The binder covered a patch of β-strands and neighbouring loops on the PH domain of Xenopus laevis insulin receptor substrate 2-A, where exposed aromatic side chains lay among charged and polar ones.

Target sequence: DVRKRGYLRKQKHGHKRYFVLRSQSHLGPARLEYYDNEKKFRSGQRSGCHPKRVIPLYLCFTVSRRADAKNKHLVALYTKDEYFAMAAENEQEQDGWYQALSELIN

Starting antibody Fv: VH: QVQLVQSGAEVKKPGASVKVSCKAFGYTFTNYTMHWVRQAPGQGLEWVGWIYPKKGVTKYAQKFQGRVTMTRDTSISTAYMELSRLRSDDTAVYYCARGLGENDPLWMAVWGQGTMVTVSS VL: DIQMTQSPSSVSASVGDRVTIACRASQDISSLLNWYQQRPGKAPQLLIYAASLLASGVPSRFSGSGSGTDFTLTINSLQPEDFATYYCQQALNMTHTFGGGTKLEIK

Predicted starting complex, target first:
Amino acid sequence: DVRKRGYLRKQKHGHKRYFVLRSQSHLGPARLEYYDNEKKFRSGQRSGCHPKRVIPLYLCFTVSRRADAKNKHLVALYTKDEYFAMAAENEQEQDGWYQALSELIN
Amino acid sequence: QVQLVQSGAEVKKPGASVKVSCKAFGYTFTNYTMHWVRQAPGQGLEWVGWIYPKKGVTKYAQKFQGRVTMTRDTSISTAYMELSRLRSDDTAVYYCARGLGENDPLWMAVWGQGTMVTVSS
Amino acid sequence: DIQMTQSPSSVSASVGDRVTIACRASQDISSLLNWYQQRPGKAPQLLIYAASLLASGVPSRFSGSGSGTDFTLTINSLQPEDFATYYCQQALNMTHTFGGGTKLEIK
């Protein structure tokens, strides 16, 4: 059920994380999750290691592309209670994640 | 030309309700969050809440929870704010304000002209 | 709720002066801080978003700075049209709180 995966940095502290976007399946609802690294993701598939965080996409009412003084290529998710943003290294990566998330949220 | 046009002034008695409309022009209504902000005479700005028209998702300031309802009619690109059980301290100009960018609810960039609501016994 | 404290509540200055207005948040709001200008009898207008980015059409004499809890709006070379009330506003946690406003009066 993996729709997209790869490294992005969280905006808040700049921590690099391995993000995994999953579509709805018998394993769960459409969701964005992240692991400390790809190795942890692969271990989780065999040993049940849990992602560091799971964001169910049904809680997200929209997604946007953003920029600030520090990060030129942000993708942001919005729930009623939270703004969560991820930094891509370039516009192509930003657009790829934005498109994938938008398709599942919209 | 992006523009927000609000309904006219209202005079209400305590205990009544008021419904203010905000009609949007010049952009894709459903893709932008709409905020409501009020300003009592001679006072500062106070955020009331927002609605995301595409999905009807709302968030209200705690102070107004239980008294305010924000809705929209996407077929006529119009947002509404209804405030019930009115009190004299609800007397204010009520503004609608659209977000700066598509799908970005954090900013209030384009403002309507305001609607004066007067609550007096 | 996040509280926003603006200071001063009013300031008088002359055309050409540099004016600085402060805004303090009750908790870390990162850069999720905006500044608005409201001229008498008019709706507010966005000046600065994300703490430091100028909105479209805003003159370069306006600038914003700060992150976390302490923010400033600076107006260089004050002009007569800058007579207005200025508000900061935070957007953390999808809620919005305005500061109490700073009235700028031209001497």

All structures and binding outcomes here were computer predictions, not measurements. Binder residues carry H: for the heavy chain or L: for the light, and target residues have no prefix. Numbering is sequential along each chain.

At the start, CDR-H2 lay against F61, T62 and K80, while CDR-H3 reached across F61, T62, R66, Y78 and Y83. L:M94 nestled among F61, Y78 and the stretch from K80 to Y83. Each trial made one mutation in the parent, the best design up to that point.

The first trial modified the binder through H:P105N, and its predicted affinity fell sharply. This CDR-H3 proline had rested against F61 and Y78. Asparagine kept both contacts, and H:D104 even gained a hydrogen bond to Y78, so the contacts did not explain the loss. Proline's restraint on the backbone may have mattered.

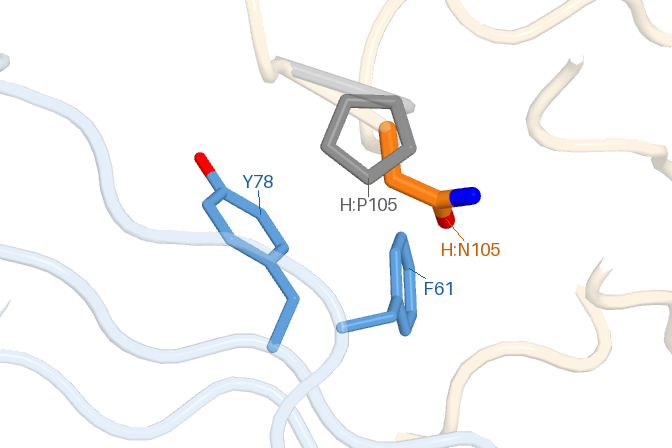
H:P105N, with the old side chain in gray, the new in orange, and target residues F61 and Y78 in blue. Throughout, dashed lines are the polar contacts of just the one model drawn; the text goes by what most predictions agree on, which may be fewer bonds.

Next came H:P105Q, under which modelled binding worsened greatly. Where proline had sat on the two aromatic rings, glutamine's contacts could not be read, because the complex had no reliable predicted arrangement.

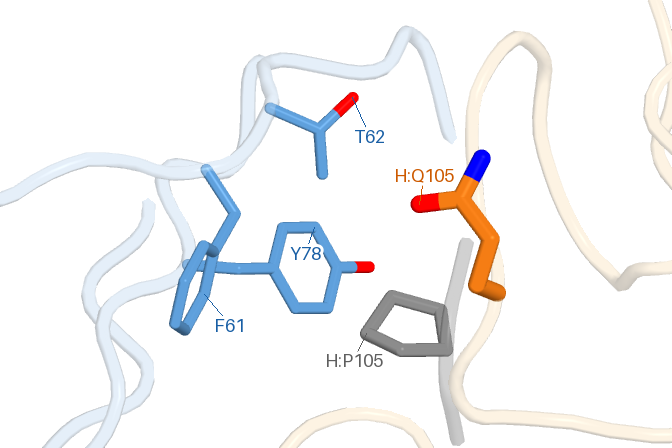
H:P105Q with F61, T62 and Y78.

H:D104Y seemed to hurt predicted binding badly. Aspartate in CDR-H3 had formed a salt bridge with R66. Tyrosine merely lay against that arginine, and H:W107 lost its own contact with it. A neutral ring was apparently a poor substitute for an opposite charge.

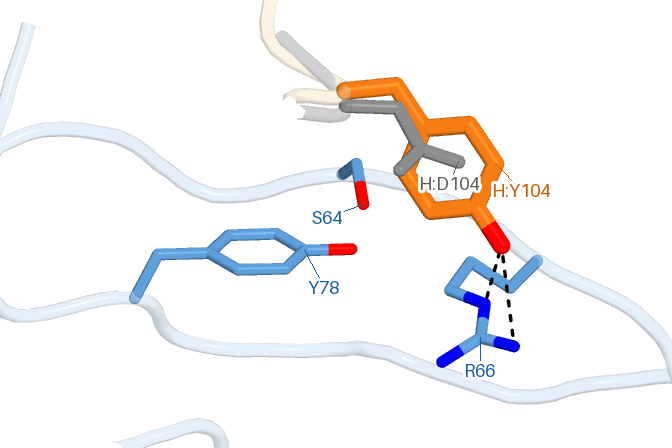
H:D104Y with S64, R66 and Y78.

According to the model, H:L106Y likely diminished binding by a wide margin. This CDR-H3 leucine had fitted against Y78 and Y83. The tyrosine variant could not be placed on the target with confidence, leaving the cause uncertain.

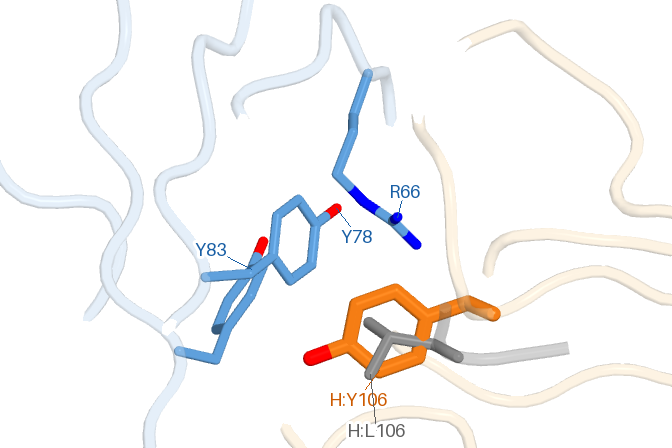
H:L106Y with R66, Y78 and Y83.

H:N103E yielded a binder predicted to be about equivalent to the parent, which was retained. Asparagine in CDR-H3 had touched T62 and hydrogen-bonded to it, whereas glutamate found no lasting partner. H:K59 also lost its hydrogen bond to the K80 backbone. New contacts, L:S30 with K12 and L:L53 with A69, may have offset these losses.

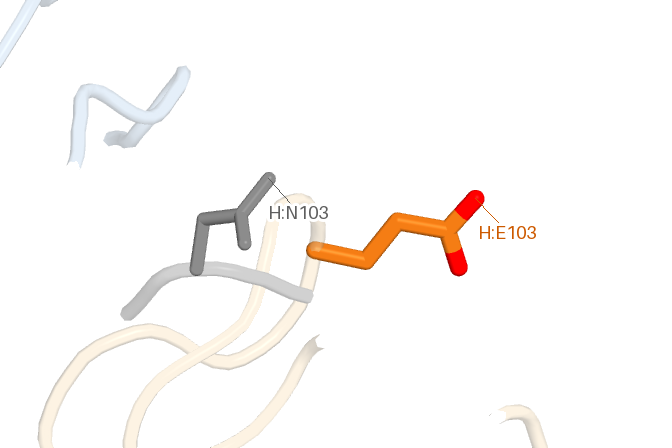
H:N103E, with the parent laid onto the new pose and no target residue near enough to draw.

The binder with H:L106E was a comparable hit to the parent in the prediction, and did not replace it. Glutamate gave up leucine's contacts with Y78 and Y83, and the hydrogen bond from H:K59 to K80 disappeared. However, H:L100 met Y78, H:N103 left T62 to hydrogen-bond with R65, and H:E102 paired its backbone with that of R65. This rearrangement of CDR-H3 probably compensated, showing how a neutral outcome can conceal a changed interface.

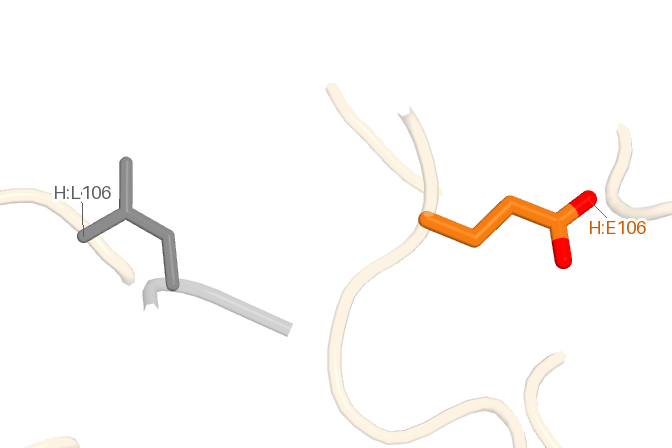
H:L106E, with the parent overlaid on the new pose and no target residue within drawing range.

When the binder was modified through H:K55L, its computed affinity fell. This CDR-H2 lysine had leaned on F61 and donated a hydrogen bond to the backbone of I105. Leucine preserved only the nonpolar contact, suggesting that the amino group was useful. H:Y52 also lost its packing against T62, and H:K59 its bond to K80.

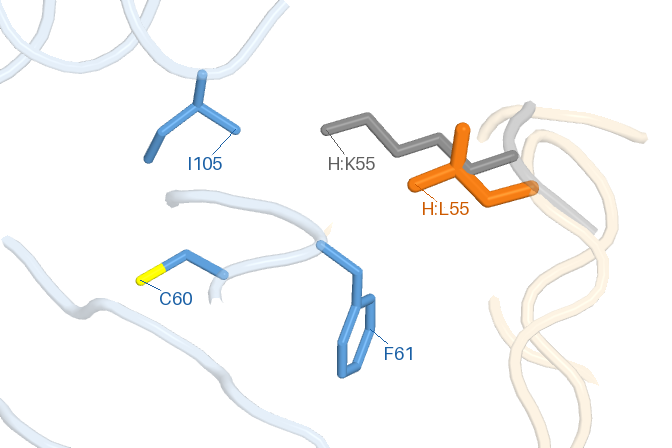
H:K55L with C60, F61 and I105.

The consequence of H:Y52L was worse predicted binding. Tyrosine in CDR-H2 had covered F61 and T62 and hydrogen-bonded to the latter, while leucine only touched T62. Nearby, H:K55 came off F61, H:T58 lost its backbone hydrogen bond to K80, and H:K59 lost its salt bridge to D81. H:N103 gained interactions with T62, Y98 and N106, apparently too little to make up for the loosened loop.

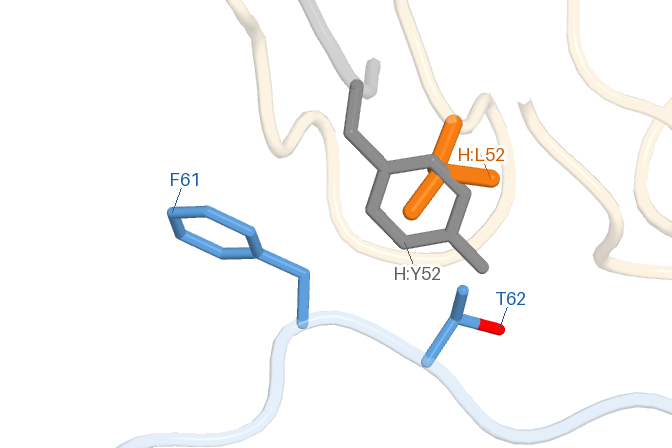
H:Y52L with F61 and T62.

H:K55Y appeared to hurt binding in the model. Tyrosine only grazed F61 and N106, replacing lysine's firmer contact with F61 and its bond to I105. H:K59 again lost its bond to K80, but that had happened in neutral trials too. The missing I105 bond, shared with the leucine variant, was the likelier cause.

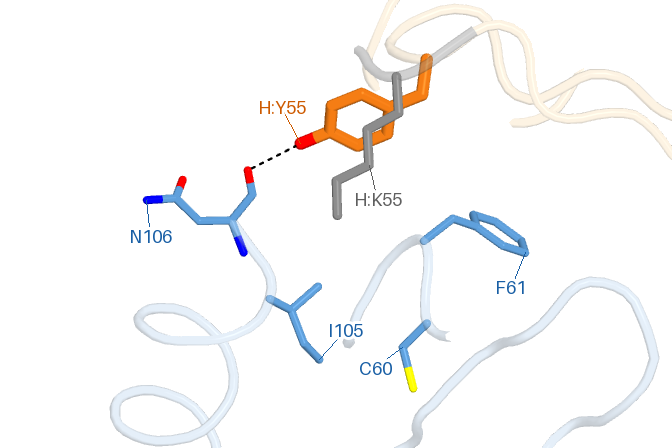
H:K55Y with C60, F61, I105 and N106.

By the model's account, H:P105F likely weakened binding severely. Phenylalanine kept proline's contacts with F61 and Y78 and added T62, but H:L106 came away from Y78 and L:M94 from F61. Since polar and aromatic replacements had all fared poorly, proline's compact, rigid ring was probably what suited this position.

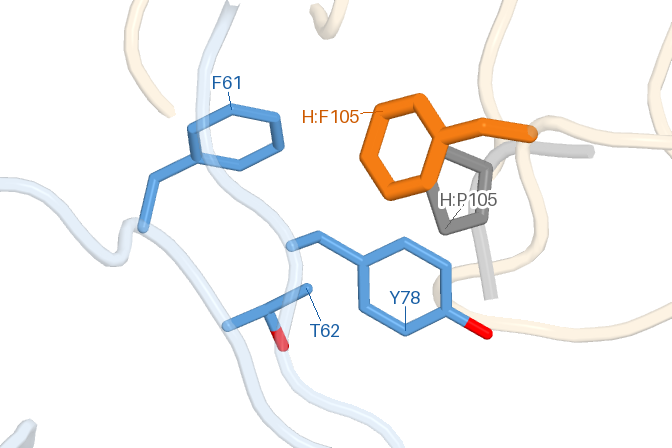
H:P105F with F61, T62 and Y78.

Applied to CDR-L2, L:L53K yielded what was predicted to be a looser binder. Leucine and lysine alike only brushed A67, and H:K59 lost its bond to K80, so the contacts explained little. Added positive charge in the vicinity of R66 may have been unfavorable.

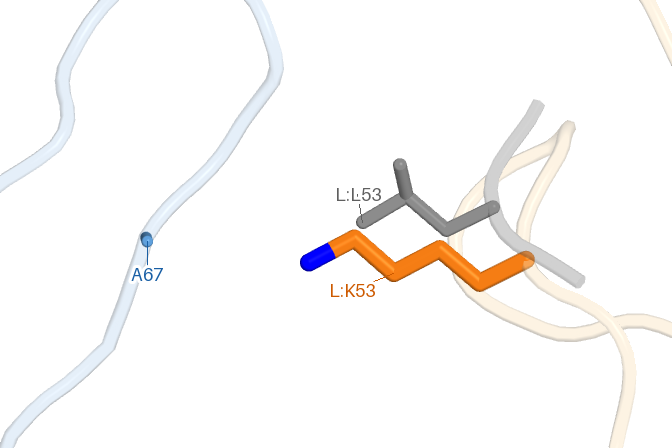
L:L53K with A67.

The binder with L:S31N was a stronger predicted hit than the parent. Serine in CDR-L1 had made no consistent contact, whereas asparagine hydrogen-bonded to D68 in a target loop. Its longer side chain plausibly brought a donor within reach of the carboxylate without disturbing its neighbours. This variant became the parent.

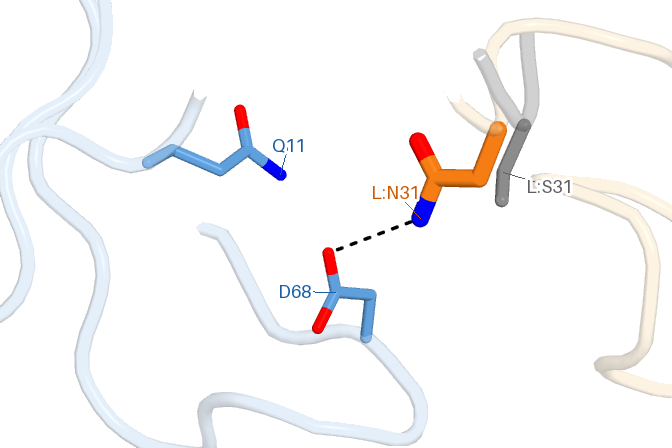
L:S31N with Q11 and D68.

That parent was modified through H:L106D, and its expected affinity dropped steeply. Aspartate abandoned leucine's partners, Y78 and Y83, for a salt bridge with R66. Although H:N103 gained a hydrogen bond to Y98, H:W50 and H:T58 lost their hold on K80, and H:K55 lost a bond to the F61 backbone. Unlike glutamate here, aspartate brought no substitute contact with Y78, which may explain why the two acids differed.

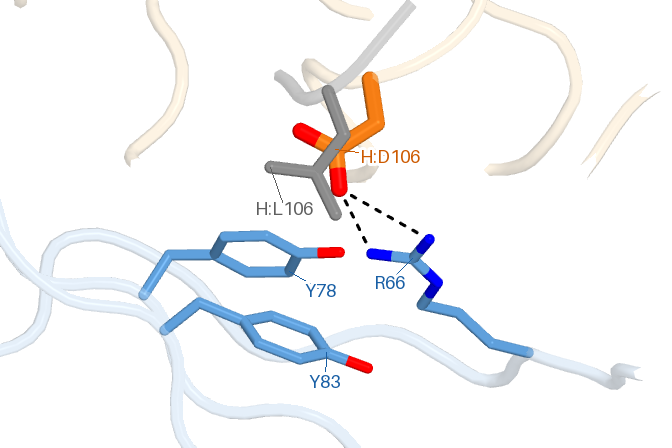
H:L106D with R66, Y78 and Y83.

For H:Y52W, the computed consequence was that binding worsened. Tryptophan lay on F61 and T62 as tyrosine had, and added a hydrogen bond to the F61 backbone. H:K59 gained contact with K80 and H:P105 with F61, but H:K55 lost both its packing and its hydrogen bond there. Both replacements of H:Y52 had thus parted H:K55 from F61, suggesting that tyrosine best accommodated this neighbour.

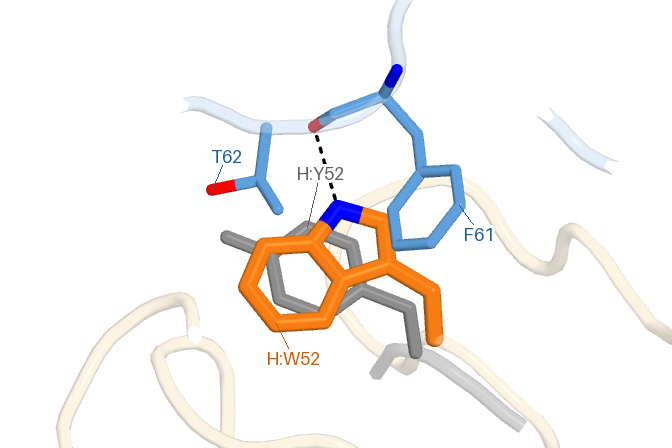
H:Y52W with F61 and T62.

H:W107E seemed to help predicted binding. Tryptophan in CDR-H3 had rested against R66, and glutamate formed a salt bridge with it instead. H:D104 kept its own bridge and now also packed against the arginine, while H:W50 lost contact with K80. A second carboxylate probably complemented R66 better than the bulky ring had, and the mutation was kept.

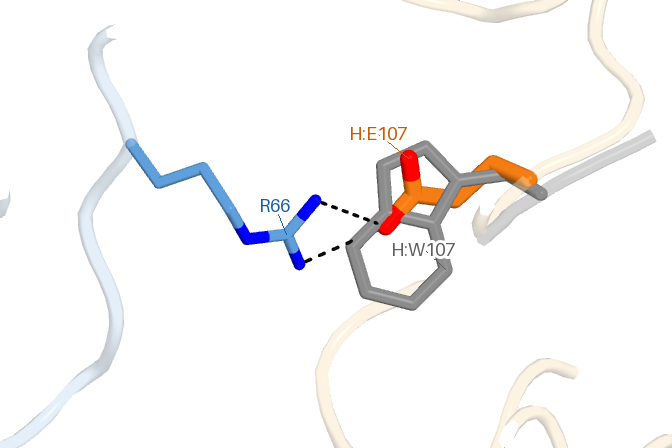
H:W107E with R66.

The best design overall carried L:S31N and H:W107E. It was predicted to bind far better than the start, with a confidently modelled interface.

Final sequence: VH: QVQLVQSGAEVKKPGASVKVSCKAFGYTFTNYTMHWVRQAPGQGLEWVGWIYPKKGVTKYAQKFQGRVTMTRDTSISTAYMELSRLRSDDTAVYYCARGLGENDPLEMAVWGQGTMVTVSS VL: DIQMTQSPSSVSASVGDRVTIACRASQDISNLLNWYQQRPGKAPQLLIYAASLLASGVPSRFSGSGSGTDFTLTINSLQPEDFATYYCQQALNMTHTFGGGTKLEIK

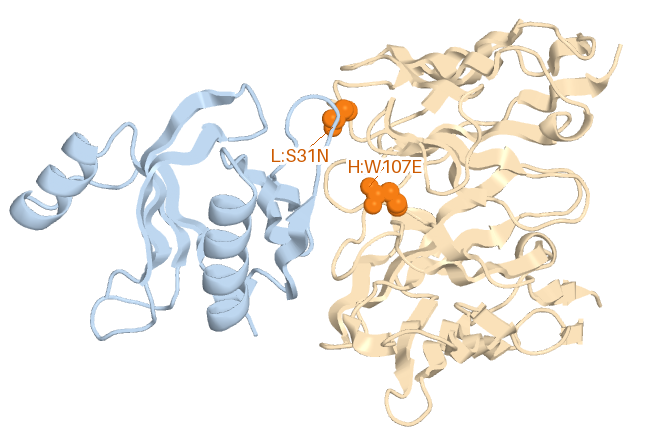
The final complex, with the target in pale blue, the binder in pale orange, and the side chains from L:S31N and H:W107E as orange spheres.

The predictions favored a binder that covered the aromatic patch of F61, Y78 and Y83 with well-fitted nonpolar side chains: proline at H:105 and leucine at H:106, supported by the unvaried H:W50, H:V57, L:L32 and L:M94. In CDR-H2 they preferred tyrosine at H:52 over F61 and T62, and lysine at H:55 to reach the target's backbone. Around this core they favored acids at H:104 and H:107 facing R66, and an amide donor at L:31 facing D68.

They disfavored replacing H:P105, resizing H:Y52, removing the charge of H:K55 or H:D104, and placing lysine at L:53 or tyrosine or aspartate at H:106. Glutamate was tolerated at H:103 and H:106, without gain. The favored changes paired polar side chains with the target's charged residues while leaving its aromatic patch covered.